# Designing a minibinder against a Burkholderia colicin immunity protein

The binder covers a patch of strands and loops on a colicin immunity protein from the Burkholderia cepacia complex. On this surface, isoleucine, alanine and phenylalanine lie among acidic and basic side chains.

Target sequence: MSIDRKRRYEMADDFFSLGGSIVMKLTVDAAIEVCEQAAQHGVIVSRIEGGIWHSPGFEARIDCIWDAKIDPPVNDDLTEKSNLEAAEFIREESQVHDVFIVTTFKMTGR

Starting minibinder, 89 residues: MKVEEFKEIMEELEEIMEALKSGDYDEDDLEDMGREFRHDLSSFLKENGMEEYFKELQKYFFDGISAETKLRNYEILYRHLEDILKEIE

This is the structural model for those sequences.
């Protein structure tokens, strides 16, 4: 299965089923849902990158990048808190930005 | 060192520009290189209290446009980065 890099995906389920980290462009709602569901899927959100969608591409916004502030090792509570901070970043930026890329990595030992 | 880190970021852009000039590149790889460059530049500017540059530099980061236009954008961006380098040297 491959991700269409020229598509803005609307469903968090596509992110988790296709392995969307780094490559999948997401709508606002889908990206928020990915961040909120991430801990349930055993993943840590490490980066959010936002922009303005101009199909089949986008204006990538360097003023709309969020990096997680937690360093390994992390526990479940810190992971969930950090992932929810990523979701809040997207909510705040969604007034201007309508496409997001979410970078995740798997929690060690799960 | 601040100056050396910025020069390394400028080298990332040089690599992207060389790929565009040659025409010998994989589009997915080029996209990935662009993402890494944007992240490194953004992080550098934030970490050094240089967010004032975001508005000017932001003008040059469009995907889904022709390689020729992308290269021209990056050539202009590179000149801005040279000016910033002179300020921090």
């Amino acid at each position: 299965m491959s991700i269409d890099r020229k598509r803005r995906y609307e469903m968090a389920d596509d992110f988790f089923s296709l392995g969307g980290s780094i490559v999948m462009k997401l709508t606002v709602d889908a990206a928020i849902e990915v961040c909120e569901q991430a801990a349930q899927h055993g993943v840590i959100v490490s980066r959010i990158e936002g922009g303005i969608w101009h199909s089949p591409g986008f204006e990538a916004r360097i003023d709309c990048i969020w990096d997680a502030k937690i360093d390994p090792p992390v526990n479940d509570d810190l992971t969930e808190k950090s992932n929810l901070e990523a979701a809040e970043f997207i909510r705040e930026e969604s007034q201007v930005h309508d496409v997001f890329i979410v970078t995740t990595f798997k929690m060690t030992g799960r | 060192m601040k100056v050396e880190e910025f020069k390394e970021i400028m080298e990332e852009l040089e690599e992207i520009m060389e790929a565009l000039k040659s025409g010998d590149y994989d589009e997915d790889d080029l996209e990935d290189m662009g993402r890494e460059f944007r992240h490194d530049l953004s992080s550098f500017l934030k970490e050094n209290g240089m967010e004032e540059y975001f508005k000017e530099l932001q003008k040059y980061f469009f995907d889904g446009i022709s390689a020729e236009t992308k290269l021209r954008n990056y050539e202009i961006l590179y000149r801005h980065l040279e000016d910033i380098l002179k300020e921090i040297e």

The binder meets the target with its second helix, part of its third helix and the loop that follows. All structures and effects on binding come from a computer model's assessment of the interface, and none is measured. Each mutant is made from, and compared with, the best design so far, called the parent.

## 1. Position 35

Problem: What does glutamate in place of Arg35 do in the binder's second helix?

Solution: It is predicted to weaken binding greatly. Arg35 rests on target Ile22, pairs with Glu49 and hydrogen-bonds to Thr103. The mutant cannot be placed reliably, but glutamate would probably repel target Glu49.

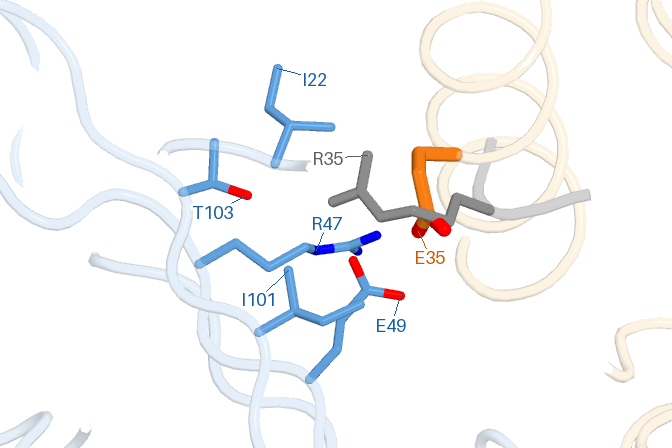
Glutamate (orange) in place of Arg35 (gray), with target residues including Ile22, Glu49 and Thr103 (blue). The close-ups each come from a single predicted structure, whose polar contacts are dashed; the text goes by what most predictions agree on, which may be fewer bonds.

## 2. Positions 32 and 59

Problem: How does the binder fare with glutamate in place of Asp32 in the second helix and histidine in place of Lys59 in the loop?

Solution: It is a far better predicted binder and becomes the parent. Position 32 gives up its salt bridge to target Arg5, while His59 grazes target Glu59 and Arg61, where lysine made no lasting contact. Binder Asp63 gains a salt bridge to target Lys25, which may help, though neither substitution can be credited alone.

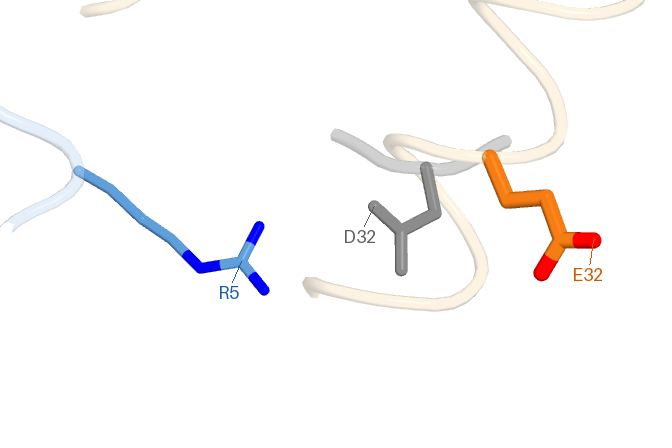
Glutamate in place of Asp32, with target Arg5.

## 3. Position 62

Problem: What follows from aspartate in place of Phe62 in the binder's loop?

Solution: The modelled interface deteriorates sharply. Phenylalanine lies against target Glu59, whereas aspartate pairs with target Lys25 in a different binding arrangement. Losing the ring and bringing an acid near Glu59 may both disfavor the original fit.

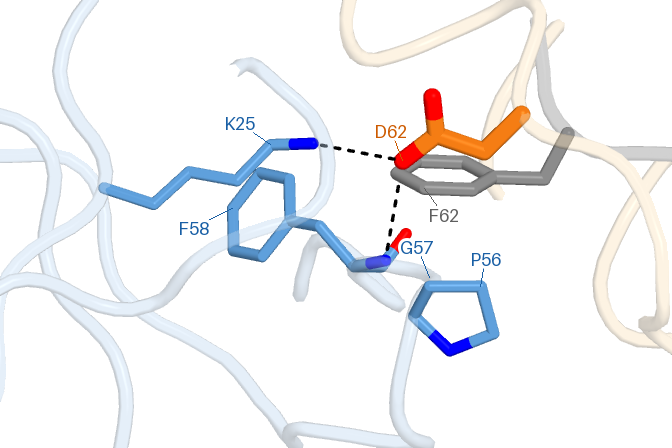
Aspartate in place of Phe62, with the parent overlaid on the new pose beside target Lys25 and Phe58.

## 4. Positions 62 and 63

Problem: What if the binder's loop has aspartate in place of Phe62 and serine in place of Asp63?

Solution: This mutant is a much poorer predicted binder. It shifts, and neither new residue keeps hold of the target. The ring's packing is gone, as are binder Asp63's salt bridge to target Lys25 and its backbone hydrogen bond with target Phe58.

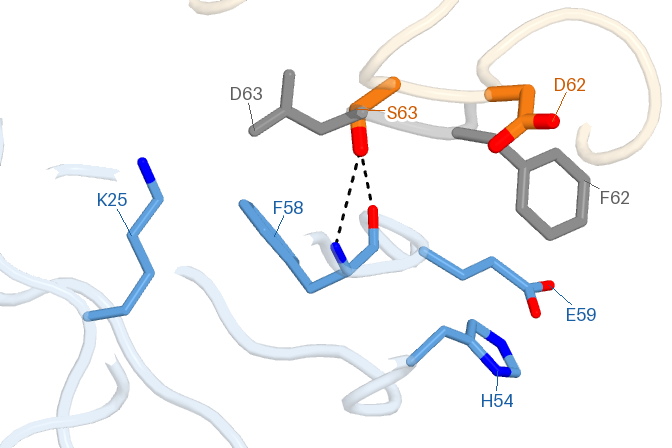
Aspartate in place of Phe62 and serine in place of Asp63, with target Lys25, Phe58 and Glu59.

## 5. Positions 39 and 59

Problem: How does the binder respond to serine in place of His39 in the second helix and tyrosine in place of His59?

Solution: It is far less likely to bind, by the model, and its position is uncertain. His39 packs against and hydrogen-bonds to target Arg47 and Asp67. Serine may be too short to reach them, although the tyrosine could also contribute.

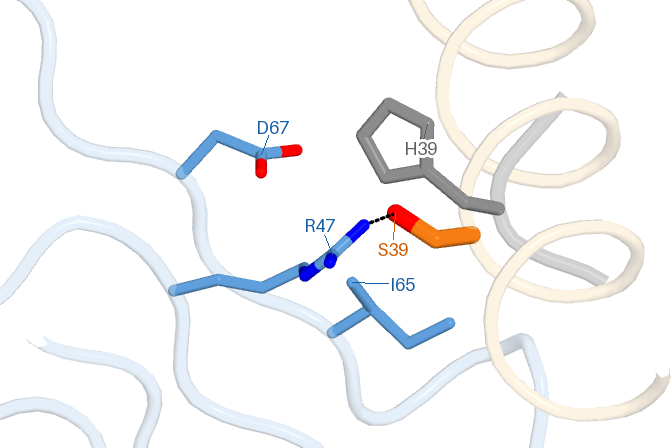
Serine in place of His39, with target Arg47, Ile65 and Asp67.

## 6. Positions 28 and 38

Problem: What comes of glutamine in place of Asp28 and glutamate in place of Arg38, both in the binder's second helix?

Solution: The pair is predicted to weaken binding severely, leaving no dependable structure of the complex. In the parent, Asp28 pairs with target Arg5, and Arg38 lies across target Ala60 and Ile62. Neutralizing one charge and reversing another near target Glu49 could each be costly.

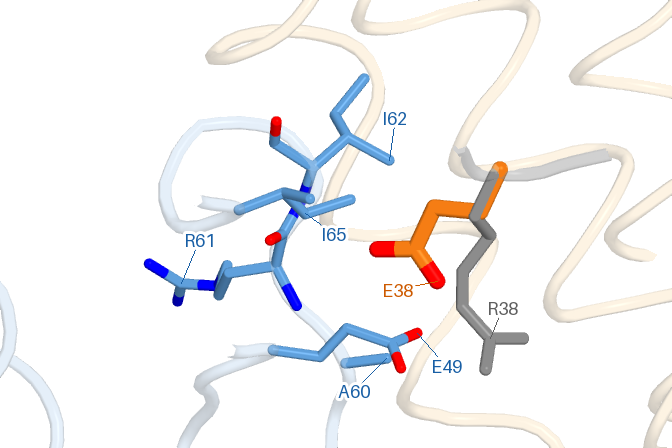
Glutamate in place of Arg38, overlaid on the parent's pose, with target Glu49, Ala60 and Ile62.

## 7. Positions 58 and 62

Problem: What happens with histidine in place of Gln58 and aspartate in place of Phe62 in the binder's loop?

Solution: A much weaker binder is expected, with no clear placement. Gln58 contacts target Arg61, Ile62 and Asp63, hydrogen-bonding to the last. Since the aspartate is already damaging alone, histidine's share is unknown.

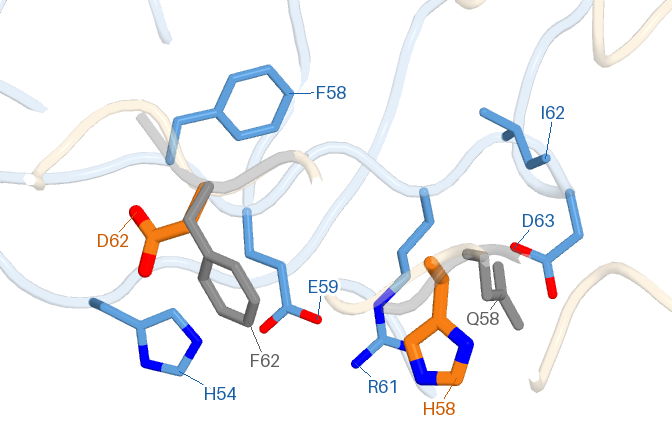
Histidine in place of Gln58 and aspartate in place of Phe62, with target Glu59, Arg61 and Asp63.

## 8. Positions 41 and 42

Problem: What do valine in place of Leu41 and threonine in place of Ser42 do in the binder's second helix?

Solution: They make a far poorer predicted binder. Both original residues touch target Ile62, and Ser42 hydrogen-bonds to its backbone. The new contacts are uncertain, but side chains that branch next to the backbone may crowd this spot or strain the helix.

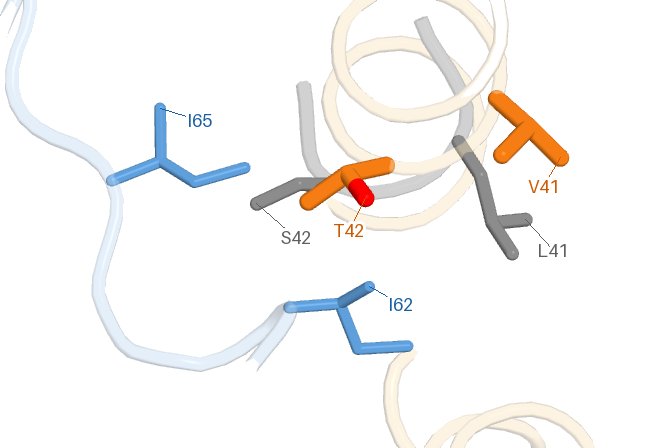
Valine in place of Leu41 and threonine in place of Ser42, with target Ile62 and Ile65.

## 9. Positions 42 and 63

Problem: What if the binder carries valine in place of Ser42 and lysine in place of Asp63?

Solution: By the model, it is much less likely to bind, and no trustworthy arrangement emerges. Valine lacks the hydroxyl that bonds to the backbone of target Ile62. Lysine would presumably repel target Lys25, the aspartate's former partner.

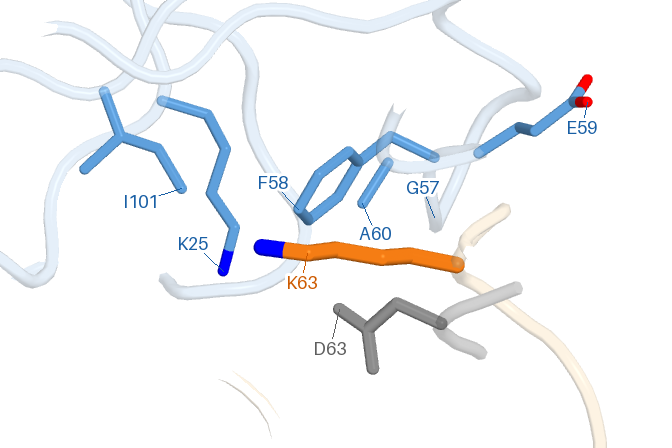
Lysine in place of Asp63, overlaid on the parent's pose, with target Lys25 and Phe58.

## 10. Positions 31 and 58

Problem: How do aspartate in place of Glu31, in the second helix, and aspartate in place of Gln58 affect the binder?

Solution: The modelled interface deteriorates. The shorter acid at 31 keeps its salt bridge to target Arg5 but loses the one to Lys25. Asp58 gains a salt bridge to target Arg61, yet sits close to the like charge of target Asp63, which may offset that gain.

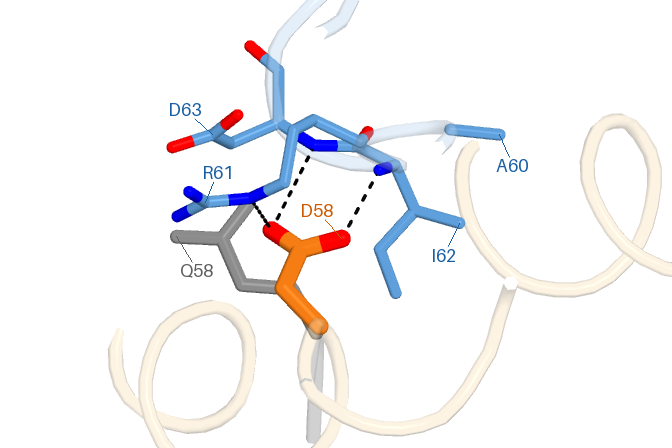
Aspartate in place of Gln58, with target Arg61, Ile62 and Asp63.

## 11. Position 61

Problem: What does tyrosine in place of Phe61 do in the binder's loop?

Solution: It is predicted to strengthen binding, and this mutant becomes the parent. Both residues cover target Ala60 and Ile62 and share a backbone hydrogen bond with Ala60. Nearby, binder Gln58 loses some packing, but new hydrogen bonds join binder His59 to target Glu59 and binder Asp63 to the backbone of target Phe58. The benefit may therefore come from how the whole loop settles.

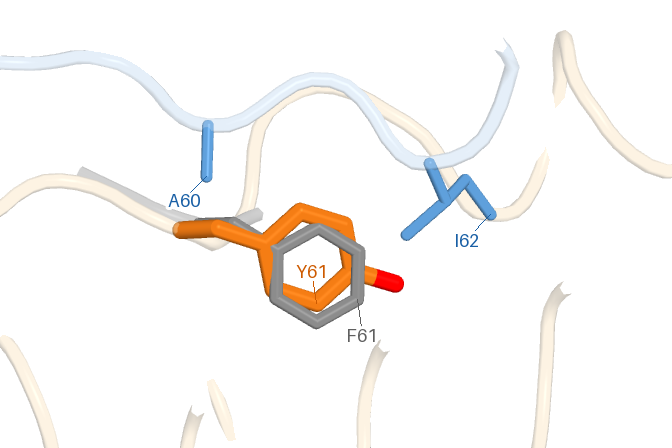
Tyrosine in place of Phe61, with target Ala60 and Ile62.

## 12. Positions 35 and 42

Problem: How does the binder fare with glutamate in place of Arg35 and methionine in place of Ser42?

Solution: It is expected to be a far weaker binder, and the model cannot settle where it sits. Glutamate cannot reproduce the salt bridge to target Glu49, nor methionine the hydrogen bond to the backbone of target Ile62. Either loss could matter.

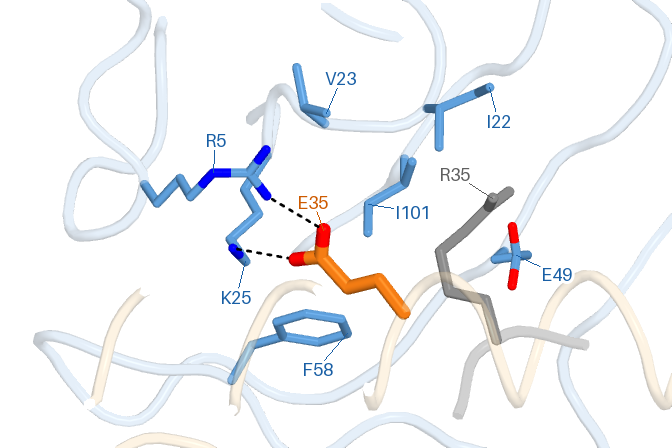
Glutamate in place of Arg35, with target Ile22, Lys25 and Glu49.

## 13. Positions 28 and 61

Problem: What follows from asparagine in place of Asp28 and arginine in place of Tyr61 in the binder?

Solution: The modelled interface deteriorates greatly. Asn28 makes a hydrogen bond to target Arg5 instead of a salt bridge, and position 61 leaves target Ala60 and Ile62 for His54. Binder Phe62 also loses its packing, and binder Asp63 its backbone pairing with target Phe58, suggesting a dislodged loop.

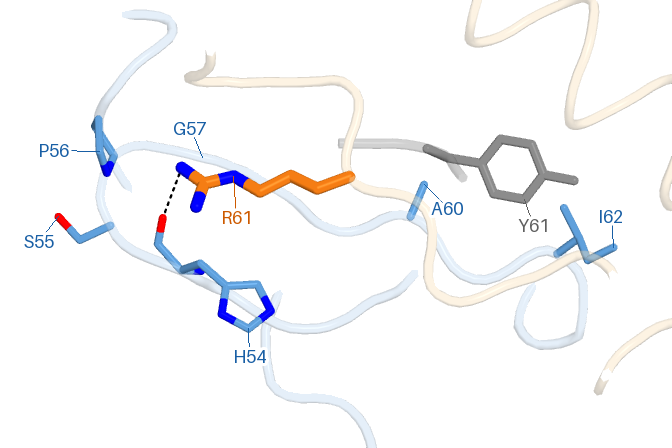
Arginine in place of Tyr61, with target His54, Ala60 and Ile62.

## 14. Position 58

Problem: What is the effect of methionine in place of Gln58 in the binder?

Solution: The mutant is a much poorer predicted binder. Methionine still leans on target Arg61 but loses glutamine's hydrogen bonds to target Asp63 and the backbone of Ile62. Packing alone appears insufficient here.

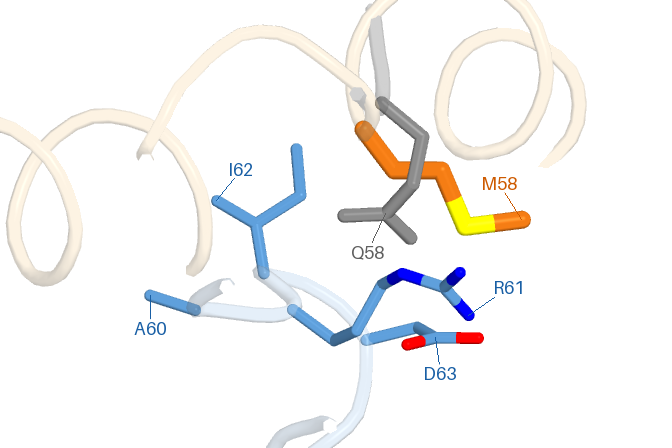
Methionine in place of Gln58, with target Arg61, Ile62 and Asp63.

## 15. Positions 35 and 42

Problem: What if the binder has tyrosine in place of Arg35 and alanine in place of Ser42?

Solution: It is less likely to bind, by the model. Tyr35 keeps the contacts with target Ile22 and Thr103, while binder Arg38 takes over the salt bridge to target Glu49. Ala42 touches target Ile62 without serine's hydrogen bond. The surviving contacts may explain why the decline is milder than with glutamate and methionine here.

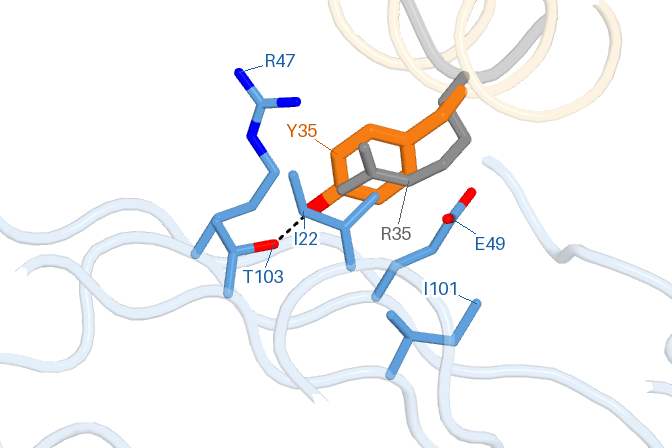
Tyrosine in place of Arg35, with target Ile22, Arg47, Glu49 and Thr103.

## 16. Positions 31 and 62

Problem: How does the binder respond to aspartate in place of Glu31 and tyrosine in place of Phe62?

Solution: Predicted binding is about the same, so the parent stays. Tyrosine lies against target His54 and Glu59 just as phenylalanine does. Asp31 only brushes target Arg5, so the lost salt bridges to Arg5 and Lys25 may be dispensable, or tyrosine may compensate.

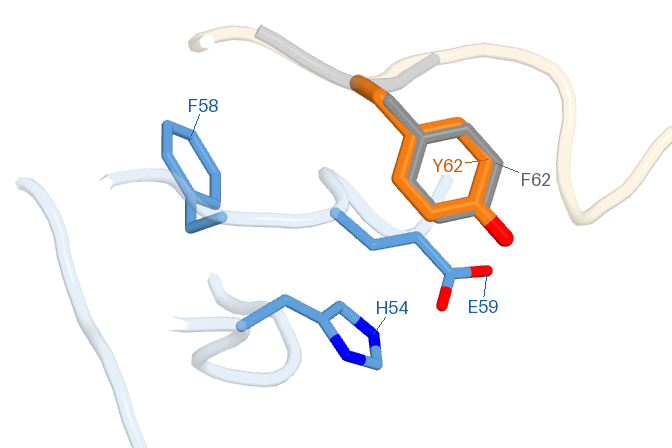
Tyrosine in place of Phe62, with target His54, Phe58 and Glu59.

## 17. Positions 41 and 61

Problem: What comes of lysine in place of Leu41 and valine in place of Tyr61 in the binder?

Solution: Together they are predicted to weaken binding greatly, and the mutant's contacts cannot be read reliably. Valine is probably too small to cover target Ala60 and Ile62 as the ring does. Leu41 only skims target Ile62, but a charge there might disturb the binder's own packing.

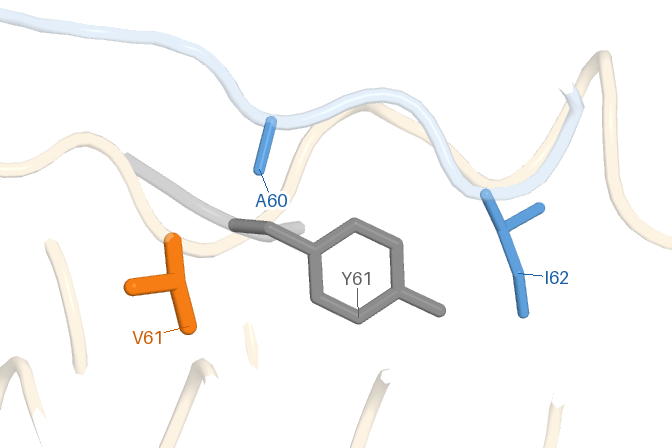
Valine in place of Tyr61, with target Ala60 and Ile62.

## 18. Positions 39 and 54

Problem: What happens with tryptophan in place of His39 and, in the binder's third helix, asparagine in place of Phe54?

Solution: A weaker binder is expected. Trp39 rests on target Arg47 and Ile65 but loses the hydrogen bond to Asp67, while Asn54 still touches target Ile62 and Asp63. Binder Arg35 loses its bonds to target Glu49 and Thr103, perhaps displaced by the larger ring one helical turn away.

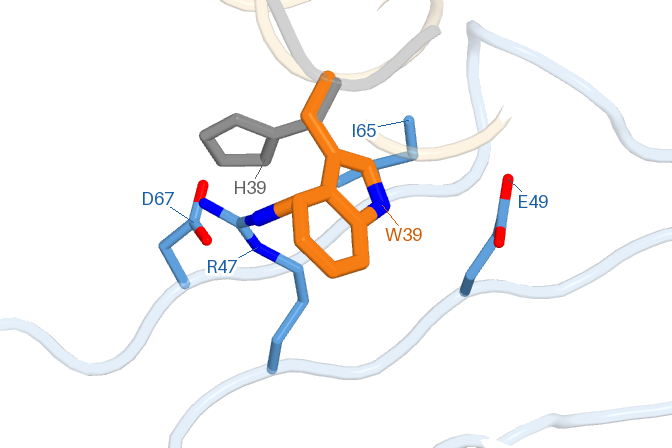
Tryptophan in place of His39, with target Arg47, Ile65 and Asp67.

## 19. Position 61

Problem: What does tryptophan in place of Tyr61 do in the binder's loop?

Solution: It gives a far poorer predicted binder. Tryptophan keeps the packing against target Ala60 and Ile62 and the backbone hydrogen bond, although binder His39 no longer packs against target Asp67. These contacts do not explain so large a decline.

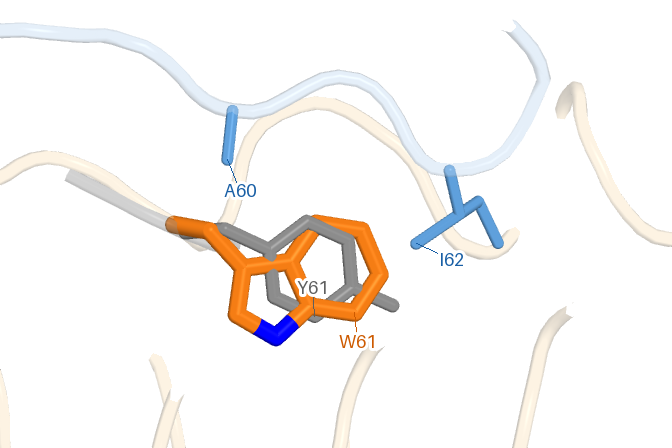
Tryptophan in place of Tyr61, with target Ala60 and Ile62.

## What the target wants

The best design is mutant 11, a far better predicted binder than the start. It carries glutamate in place of Asp32, histidine in place of Lys59 and tyrosine in place of Phe61.

Final sequence: MKVEEFKEIMEELEEIMEALKSGDYDEDDLEEMGREFRHDLSSFLKENGMEEYFKELQHYYFDGISAETKLRNYEILYRHLEDILKEIE

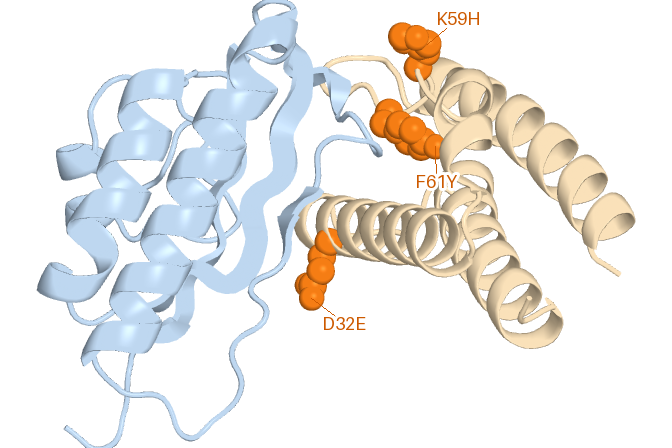
The final complex, with the target pale blue, the binder pale orange and the side chains that differ from the start as orange spheres.

The predictions favor a binder loop that pairs its backbone with target Phe58 and Ala60. In that loop, they favor glutamine at 58 for hydrogen bonding, tyrosine at 61 over target Ala60 and Ile62, phenylalanine or possibly tyrosine at 62, and aspartate at 63 facing target Lys25. Histidine at 59 and glutamate at 32 are supported only as a pair.

Along the binder's second helix, they favor arginine at 35 opposite target Glu49. Evidence from double substitutions also supports keeping Asp28 near target Arg5, His39 near target Asp67, and Arg38, Leu41, the small hydroxyl-bearing Ser42 and the third helix's Phe54 around target Ile62.

The predictions argue against acids at binder positions 35 and 62, methionine at 58, tryptophan at 61 and, less certainly, larger side chains at 42 or reversed charges at 38 and 63. A new salt bridge is not enough to improve predicted binding when other contacts are lost along the way.